# Designing a minibinder for U8 snoRNA-decapping enzyme

The target is the U8 snoRNA-decapping enzyme from Boreoeutheria.

Target sequence: MAGIRKLELEEALTLGSGWRHACHALLYAPDPGMLFGRIPLRYAVLMQMRFDGRLGFPGGFVNMQDGGLEAGLNRELTEELGEAVADFRVERADYRSSHAGPGARIVAHFYAKRLTLQQLVAVEMGAPRAKDHGLEVGPGPRTPPP

Starting minibinder: EDEEEVIFALQRAALLEVERKHMGNAPGLSAEELQALFERPSSRARVTISSRRGPGIVRFVAASASQ

Computed backbone of the complex, before any changes:
Amino acid sequence: MAGIRKLELEEALTLGSGWRHACHALLYAPDPGMLFGRIPLRYAVLMQMRFDGRLGFPGGFVNMQDGGLEAGLNRELTEELGEAVADFRVERADYRSSHAGPGARIVAHFYAKRLTLQQLVAVEMGAPRAKDHGLEVGPGPRTPPP
Amino acid sequence: EDEEEVIFALQRAALLEVERKHMGNAPGLSAEELQALFERPSSRARVTISSRRGPGIVRFVAASASQ
């Protein structure tokens, strides 16, 4: 009945070459605004809307050979979110948790990066169209024809 | 406290999304699911959609639970 298992980062990094690593950035910023004119806002969070209208977090699979988890994640962020991400980098200090999935030898790493609201809005305003490849891990519509 | 609460809710949302991918379900979360992960009895969260063409980056806002 194995569900997702939480791992310490050190253990996750020793899993070996049979494991795929995915990294996800939880980008948030304090927001002093008001919801409906009455309810103080606390934080804004950056998410991506998919073609089906569902929401997800930026990131995707990373190649451990390309400088490690953070380097891979920052490349994914640049590809997915555009030039505004150059104002910040996700670092090891932002790391929060790792979770290994059942069966498929995939471990997901979550990073929480605090941004200023200006940084978050700049990403929102300037981001390119989201790329599909980091969000499609199954056999979906990307199966090539023979 | 509030920041940690937001980070915790974000981690739960992200984990739920990963679990969906592993179970073969459509990835991503609905606005209702995000609200439920952030909601306290007295608060509301909202999603702010950017002016992007088609799929794009959106701003989700977590509101204070109490005054």

Nothing here has been tested at the bench: all structures and binding effects are computed predictions.

## The first helix and the second strand

The first variant, p.Leu10Asp/p.Ala62Leu, underperforms the starting design badly in silico. Binder Leu10, in the first helix, normally rests against target Leu26, Tyr28, Val45 and Phe57, while binder Ala62, in the second strand, makes backbone hydrogen bonds with target Arg42 and Tyr43. The variant has no reliable pose. Burying a carboxylate among nonpolar groups is costly, so Asp10 is the likelier cause.

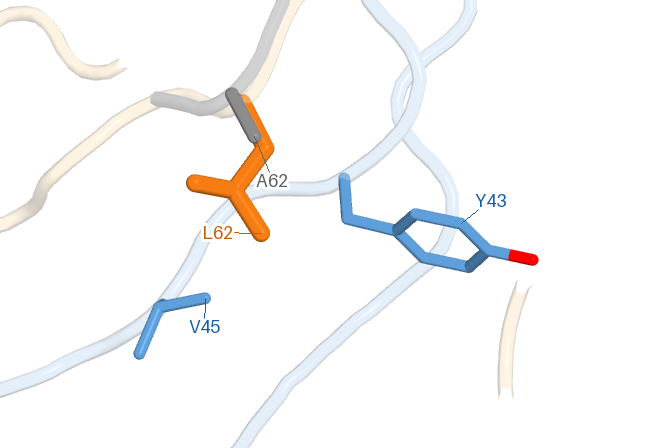
The p.Ala62Leu edit beside target Tyr43 and Val45, with the old side chain gray, the new one orange and target residues blue. Here and below, any dashes link polar atoms that lie close in one sampled model; the text goes by what most predictions agree on, which may be fewer bonds.

With p.Leu29Glu/p.Arg59Glu/p.Val61Ala/p.Ala62Asn, predicted binding is far weaker and the binder cannot be placed with confidence. Binder Arg59 ordinarily forms a salt bridge with target Glu124, which a glutamate would probably repel. Binder Val61 covers target Leu41, a job for which alanine may be too small. Binder residues 29 and 62 pair with the target through their backbones, so their share is unclear.

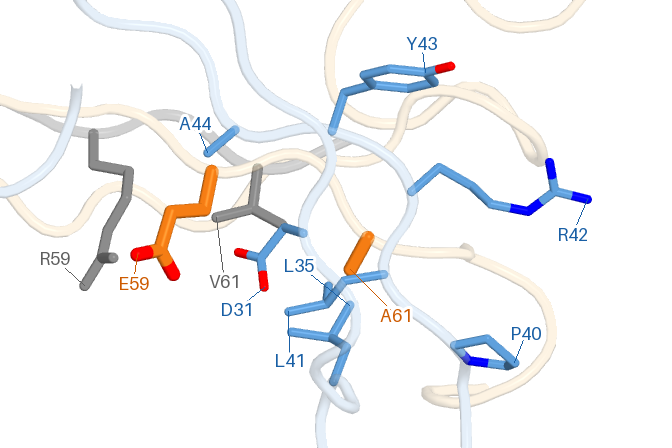
The p.Arg59Glu/p.Val61Ala edits, laid onto the earlier pose, near target Leu41, Arg42, Tyr43 and Ala44.

The combination p.Ile7Thr/p.Leu10Ile/p.Ala13Ile/p.Ser64Leu is greatly inferior by the score, again without a dependable pose. Binder Ile7 sits against target Tyr28, Arg96 and Ala112, binder Ala13 touches target Phe57, and binder Ser64 is peripheral. Threonine offers less nonpolar surface than isoleucine, and the added beta-branched residues may suit the helix poorly.

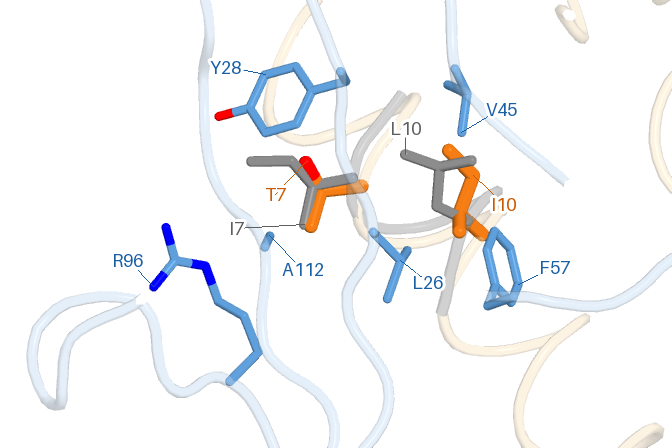
The p.Leu10Ile/p.Ile7Thr edits among target Leu26, Tyr28, Val45, Phe57, Arg96 and Ala112.

Next, p.Glu19Met/p.Ser30Gln is expected to reduce affinity. In the starting design, binder Glu19 lies against target Ile4, and binder Ser30, in a loop, only grazes target Arg54. These modest contacts do not explain why the pose becomes uncertain.

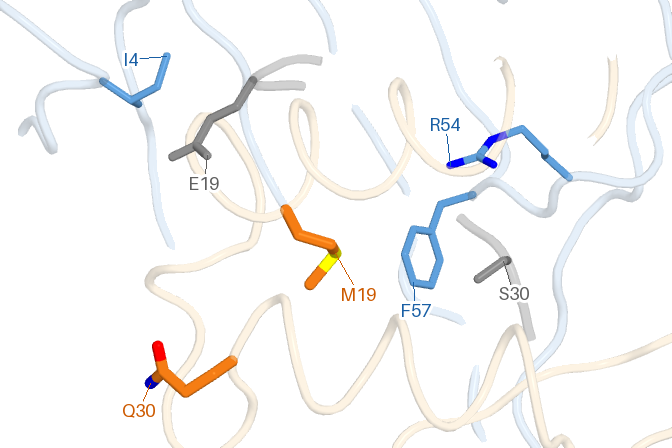
The p.Glu19Met/p.Ser30Gln edits, laid onto the earlier pose, with target Ile4, Arg54 and Phe57.

Predicted binding is much weaker for p.Val6Ala/p.Ile7Val/p.Phe60Ser, and no trustworthy complex emerges. Each edit shrinks a nonpolar contact residue: binder Val6 on target Tyr43, binder Ile7 on target Tyr28, and binder Phe60 on target Val45 and Met47. Helix and strand probably lose grip together.

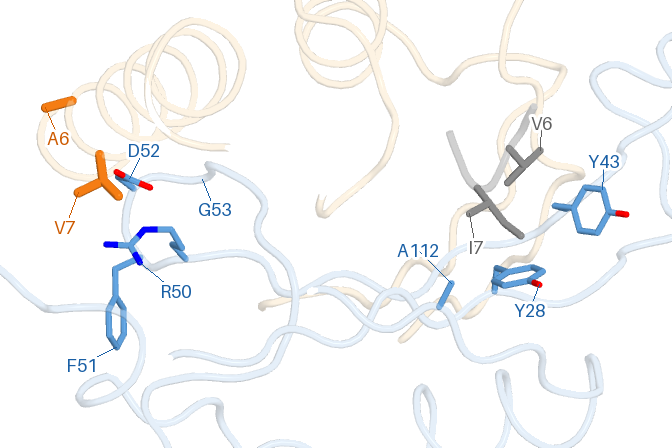
The p.Ile7Val/p.Val6Ala edits, laid onto the earlier pose, with target residues including Tyr28, Tyr43 and Ala112.

## The ends of the paired strand

The variant p.Asp2Glu/p.Gly56His/p.Ala62Phe performs about level with the starting design in silico. Binder Glu2 keeps the salt bridge to target Arg42, and binder His56 keeps the backbone bond to target Met49. Binder Phe62 preserves its backbone pairing and now leans on target Tyr43, while binder Arg59 loses packing against target Glu124. The starting design stays.

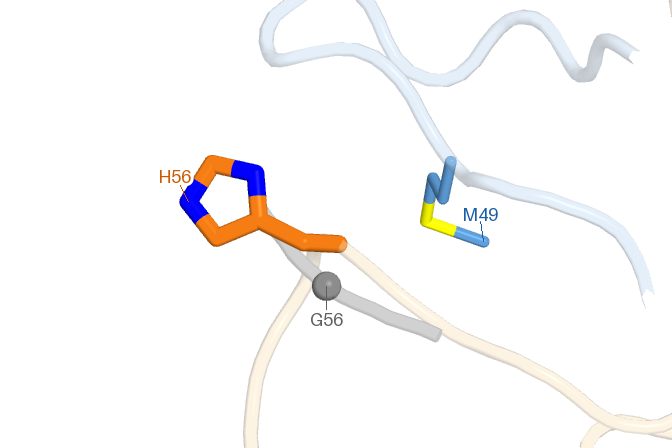
The p.Gly56His edit next to target Met49.

By contrast, p.Ile57Pro/p.Ala62Val is expected to enhance affinity greatly, and becomes the working design. Binder Ile57 touches target Leu46, Gln48, Leu81 and Ala127, whereas Pro57 settles against target Glu124 and Ala127. Binder Val62 adds packing on target Tyr43, and binder Ser64 gains a hydrogen bond to the backbone of target Pro40. Proline restricts the backbone and valine favors strands, so the pair may hold the strand ready for pairing, though neither edit is tested alone.

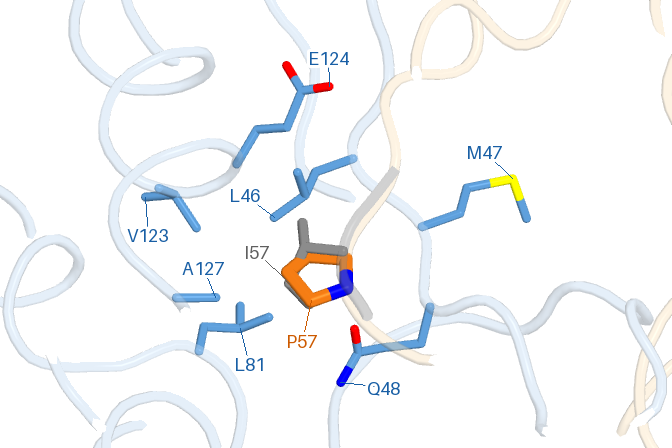
The p.Ile57Pro edit among target Leu46, Gln48, Leu81, Glu124 and Ala127.

## The helix face and the loops

Against this working design, p.Leu10Asp/p.Leu29Val is far inferior by the score. Binder Val29 keeps its backbone bond to target Leu55 and packs against it, but Asp10 makes no lasting contact. The pose shifts, bringing binder Phe8 onto target Leu26 and Tyr28, which Leu10 had covered. This supports the inference that the patch rejects a charge.

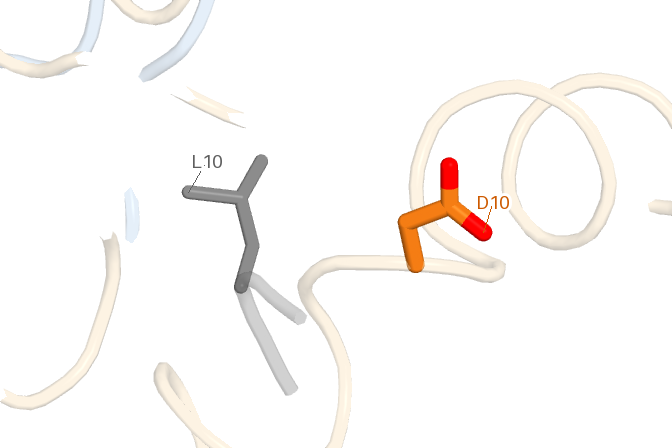
The p.Leu10Asp edit, with the old binder laid onto the new pose and no target residue close enough to draw.

The variant p.Glu3Asp/p.Ile7Val/p.Leu10Ile/p.Ser43Asn underperforms in silico. Binder Asp3 retains the salt bridge to target Arg114, but hydrogen-bonds to target Tyr43 instead of Tyr28. Binder Val7 no longer reaches target Arg96, binder Ile10 misses target Tyr28, and binder residue 43 stays marginal. Binder Glu4 also loses its salt bridge to target Arg96. Side-chain reach appears to matter even when the chemistry is conserved.

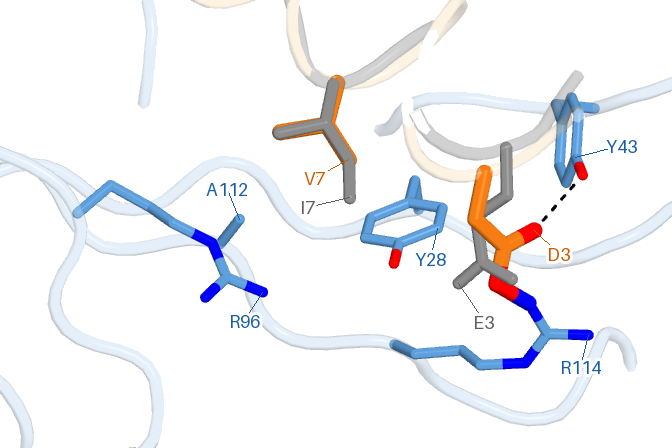
The p.Glu3Asp/p.Ile7Val edits with target Tyr28, Tyr43, Arg96, Ala112 and Arg114.

A steep fall in affinity is expected from p.Glu4Met/p.Glu19Val/p.Pro27Val/p.Phe60Leu, which yields no credible pose. The edits remove the charge that pairs binder Glu4 with target Arg96 and the ring that binder Phe60 lays on target Val45 and Met47. They also alter binder Glu19, beside target Met1 and Ile4, and binder Pro27, on target Arg50. Any of these could contribute.

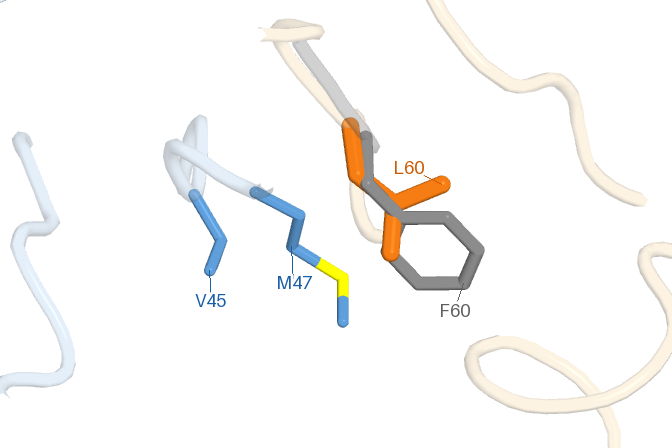
The p.Phe60Leu edit beside target Val45 and Met47.

For p.Leu10Gln/p.Ala26Ser/p.Leu29Phe/p.Ala45Asp, predicted binding is much weaker, and the placement is again unreliable. Binder Ala26 and Ala45 have little or no target contact, and binder Leu29 bonds to target Leu55 through its backbone. Suspicion falls on binder Gln10, whose amide, though uncharged, is probably too polar for target Leu26, Val45 and Phe57.

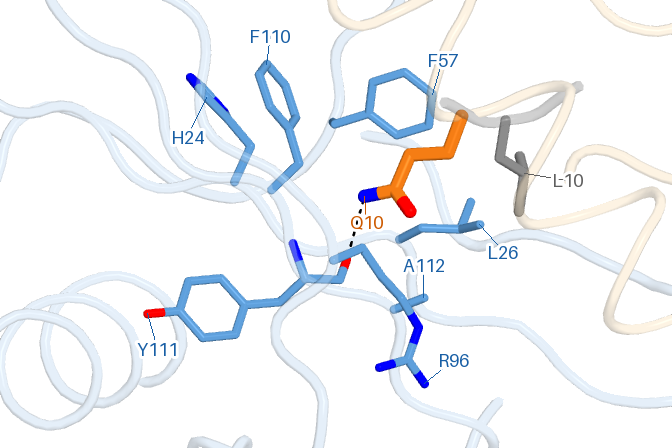
The p.Leu10Gln edit with target His24, Leu26, Phe57 and Phe110.

The variant p.Asp2Asn/p.Glu17Gln/p.Leu29Phe/p.Gly56Ala also underperforms heavily in silico. Binder residues 17, 29 and 56 keep their hydrogen bonds to the target backbone. Neutral Asn2, however, gives up the salt bridge to target Arg42 and touches target Leu41 instead. Binder Gln11, Leu15 and Pro55 lose packing too, suggesting a general loosening.

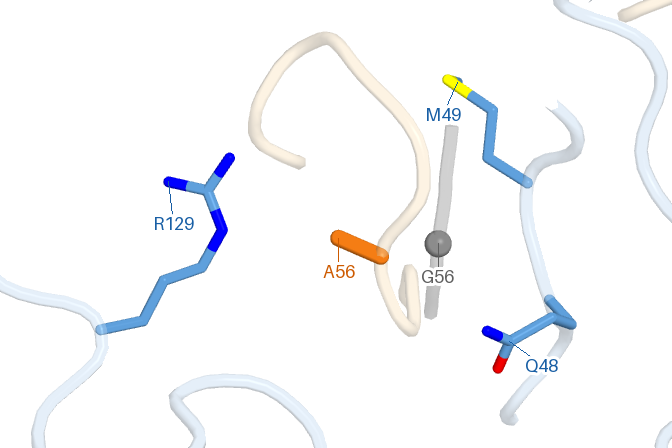
The p.Gly56Ala edit near target Gln48, Met49 and Arg129.

## The surface around target Phe57

With p.Ala14Phe/p.Glu17Ile/p.Gly28Ala/p.Gly54Arg, predicted binding is stronger, and all four edits enter the working design. Binder Ala14 touches only target Phe57 and Phe110, while Phe14 also reaches target His24, Ala108 and His109. Binder Ile17 trades a hydrogen bond to the backbone of target Phe57 for packing on that residue. In the loops, binder Ala28 packs on target Arg54 in place of a hydrogen bond, and binder Arg54 lies along target Met49, Phe51 and Gly53. Better filling of the aromatic surface plausibly helps, but the credit is shared.

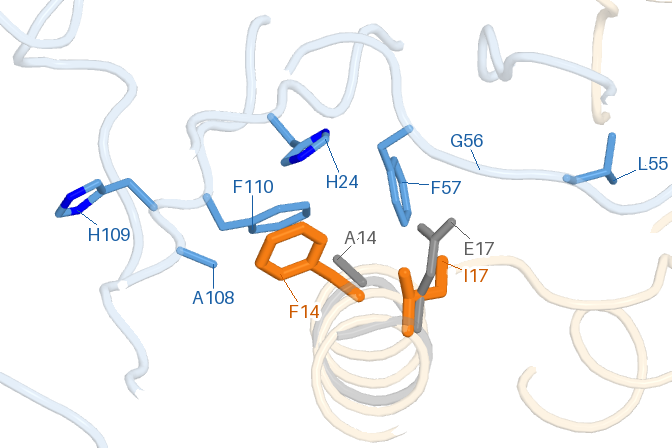
The p.Ala14Phe/p.Glu17Ile edits with target His24, Phe57, Ala108, His109 and Phe110.

The set p.Ala13Phe/p.Glu19Leu/p.Gly56Arg/p.Phe60Ile proves far inferior by the score. Binder Phe13 extends to target Met47, and binder Leu19 to target His99 and Phe110. Binder Arg56 keeps its backbone bond, while binder Ile60 packs on target Met47 instead of Val45. Yet the pose shifts, and binder Glu4 loses its salt bridge to target Arg96. The added bulk may pry the helix out of place, so new contacts need not mean a better fit.

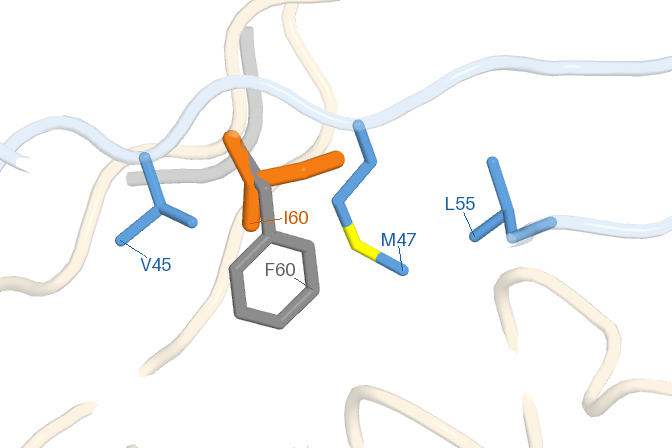
The p.Phe60Ile edit near target Val45, Met47 and Leu55.

The variant p.Leu10Met/p.Gln11Glu/p.Pro27Ala is expected to reduce affinity. Binder Met10 keeps leucine's contacts and adds target Met47. Binder Glu11 still bonds to target Ser97, and binder residue 27 remains at the fringe. Elsewhere, binder Ile7 leaves target Leu26, and binder Ser64 loses its bond to target Pro40. The contacts give no clear cause, though removing proline may loosen the loop.

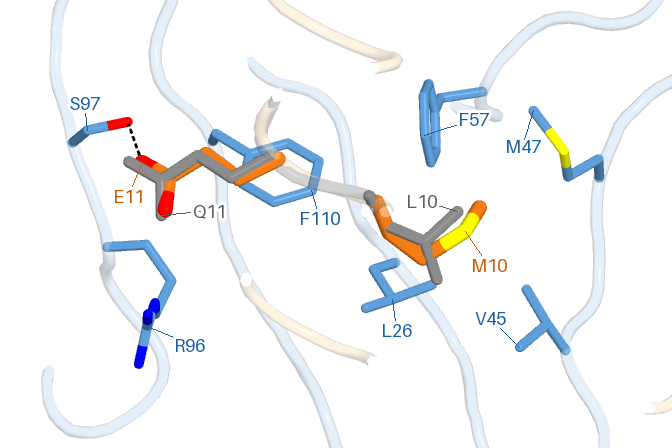
The p.Leu10Met/p.Gln11Glu edits with target Leu26, Val45, Met47, Phe57, Ser97 and Phe110.

In different company, as p.Leu10Met/p.Ser30Tyr/p.Arg53Pro, the same methionine belongs to a variant that outperforms the working design in silico and replaces it. Binder Met10 again reaches target Met47. Binder Tyr30 packs on target Arg54, which serine only grazed, and aromatic rings suit arginine's flat guanidinium group. Binder Pro53 meets target Met49, where arginine had no stable contact, and binder Ser51 gains a hydrogen bond to target Glu124. Since Met10 appears in both a loss and a gain, its partner edits probably make the difference.

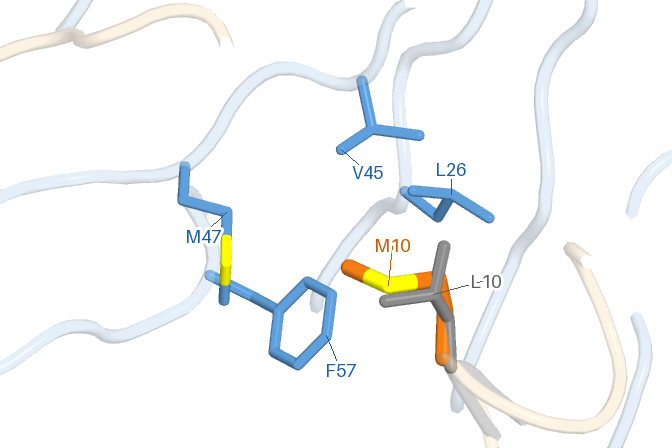
The p.Leu10Met edit among target Leu26, Val45, Met47 and Phe57.

## The rim and the turn into the strand

Predicted binding is essentially unchanged by p.Gln11Glu/p.Ala26Pro, and the working design stands. Binder Glu11 adds a salt bridge to target Arg96 while keeping its contacts with target Ser97 and Phe110, and binder Pro26 now rests on target Arg54. The bridge may add little because binder Glu4 already pairs with that arginine.

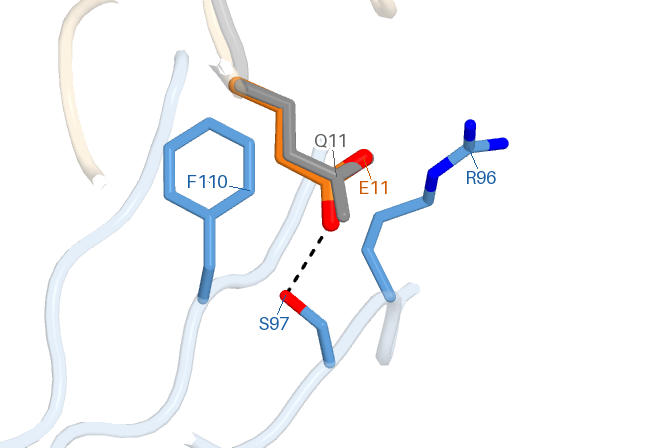
The p.Gln11Glu edit with target Arg96, Ser97 and Phe110.

The pair p.Pro55Val/p.Gly56Asn underperforms by a wide margin in silico. Binder Pro55 lies on target Phe51, but Val55 finds no steady partner. Binder Asn56 packs on target Gln48 and Met49 and still bonds to the latter's backbone, though the backbone-to-backbone pairing is lost. Binder Ser51 also releases target Glu124. The proline-glycine pair probably shapes the entry into the strand.

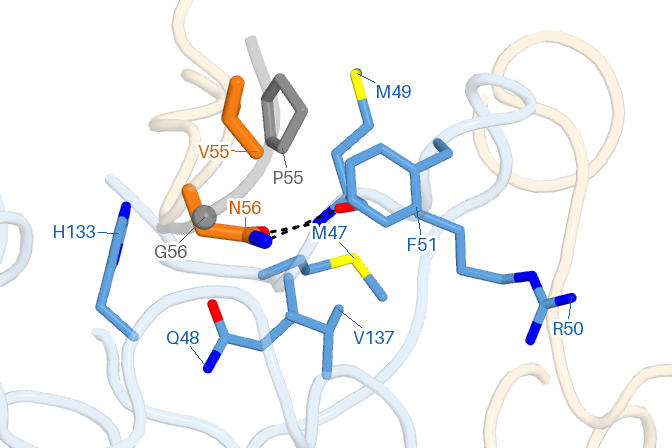
The p.Gly56Asn/p.Pro55Val edits near target Gln48, Met49, Arg50 and Phe51.

## What the target asks of a binder

The best design carries p.Leu10Met/p.Ala14Phe/p.Glu17Ile/p.Gly28Ala/p.Ser30Tyr/p.Arg53Pro/p.Gly54Arg/p.Ile57Pro/p.Ala62Val. Its predicted binding is far stronger than that of the start, and its interface is modelled with confidence.

Final sequence: EDEEEVIFAMQRAFLLIVERKHMGNAPALYAEELQALFERPSSRARVTISSRPRPGPVRFVVASASQ

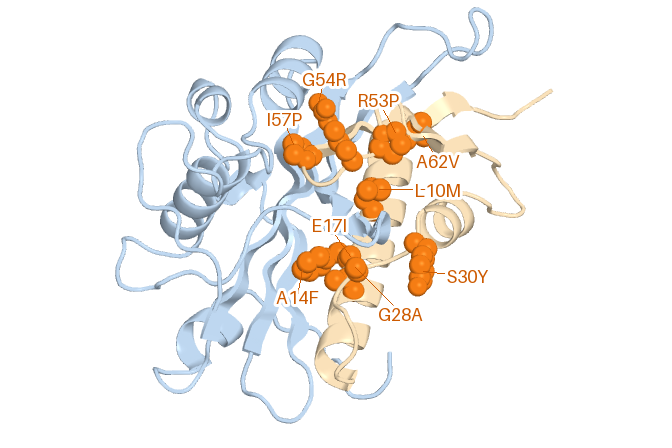
The whole final complex, with the target pale blue, the binder pale orange and side chains that differ from the start as orange spheres.

The predictions favor a helix with a nonpolar face: isoleucine at binder position 7, leucine or methionine at 10, a small residue at 13, phenylalanine at 14 and isoleucine at 17. These cover target Leu26, Tyr28, Val45, Phe57 and Phe110. Acidic residues at binder positions 2, 3 and 4 complement target Arg42, Arg114 and Arg96.

They also favor a strand whose backbone pairs with the target between Arg42 and Met49. On the binder, it is entered through Pro55, Gly56 and Pro57, and presents Arg59 to target Glu124, Phe60 to target Met47, Val61 to target Leu41 and Val62 beside target Tyr43. In the loops, binder Tyr30 and Pro53 cover target Arg54 and Met49.

The modelled outcomes argue against polar residues at binder position 10, shorter side chains at 7, bulk at 13, and loss of the charges at 2, 4 or 59. Every variant that replaces binder Glu19, Pro27, Leu29 or Phe60 also fares worse. Because the edits always come in groups, each of these preferences remains an inference.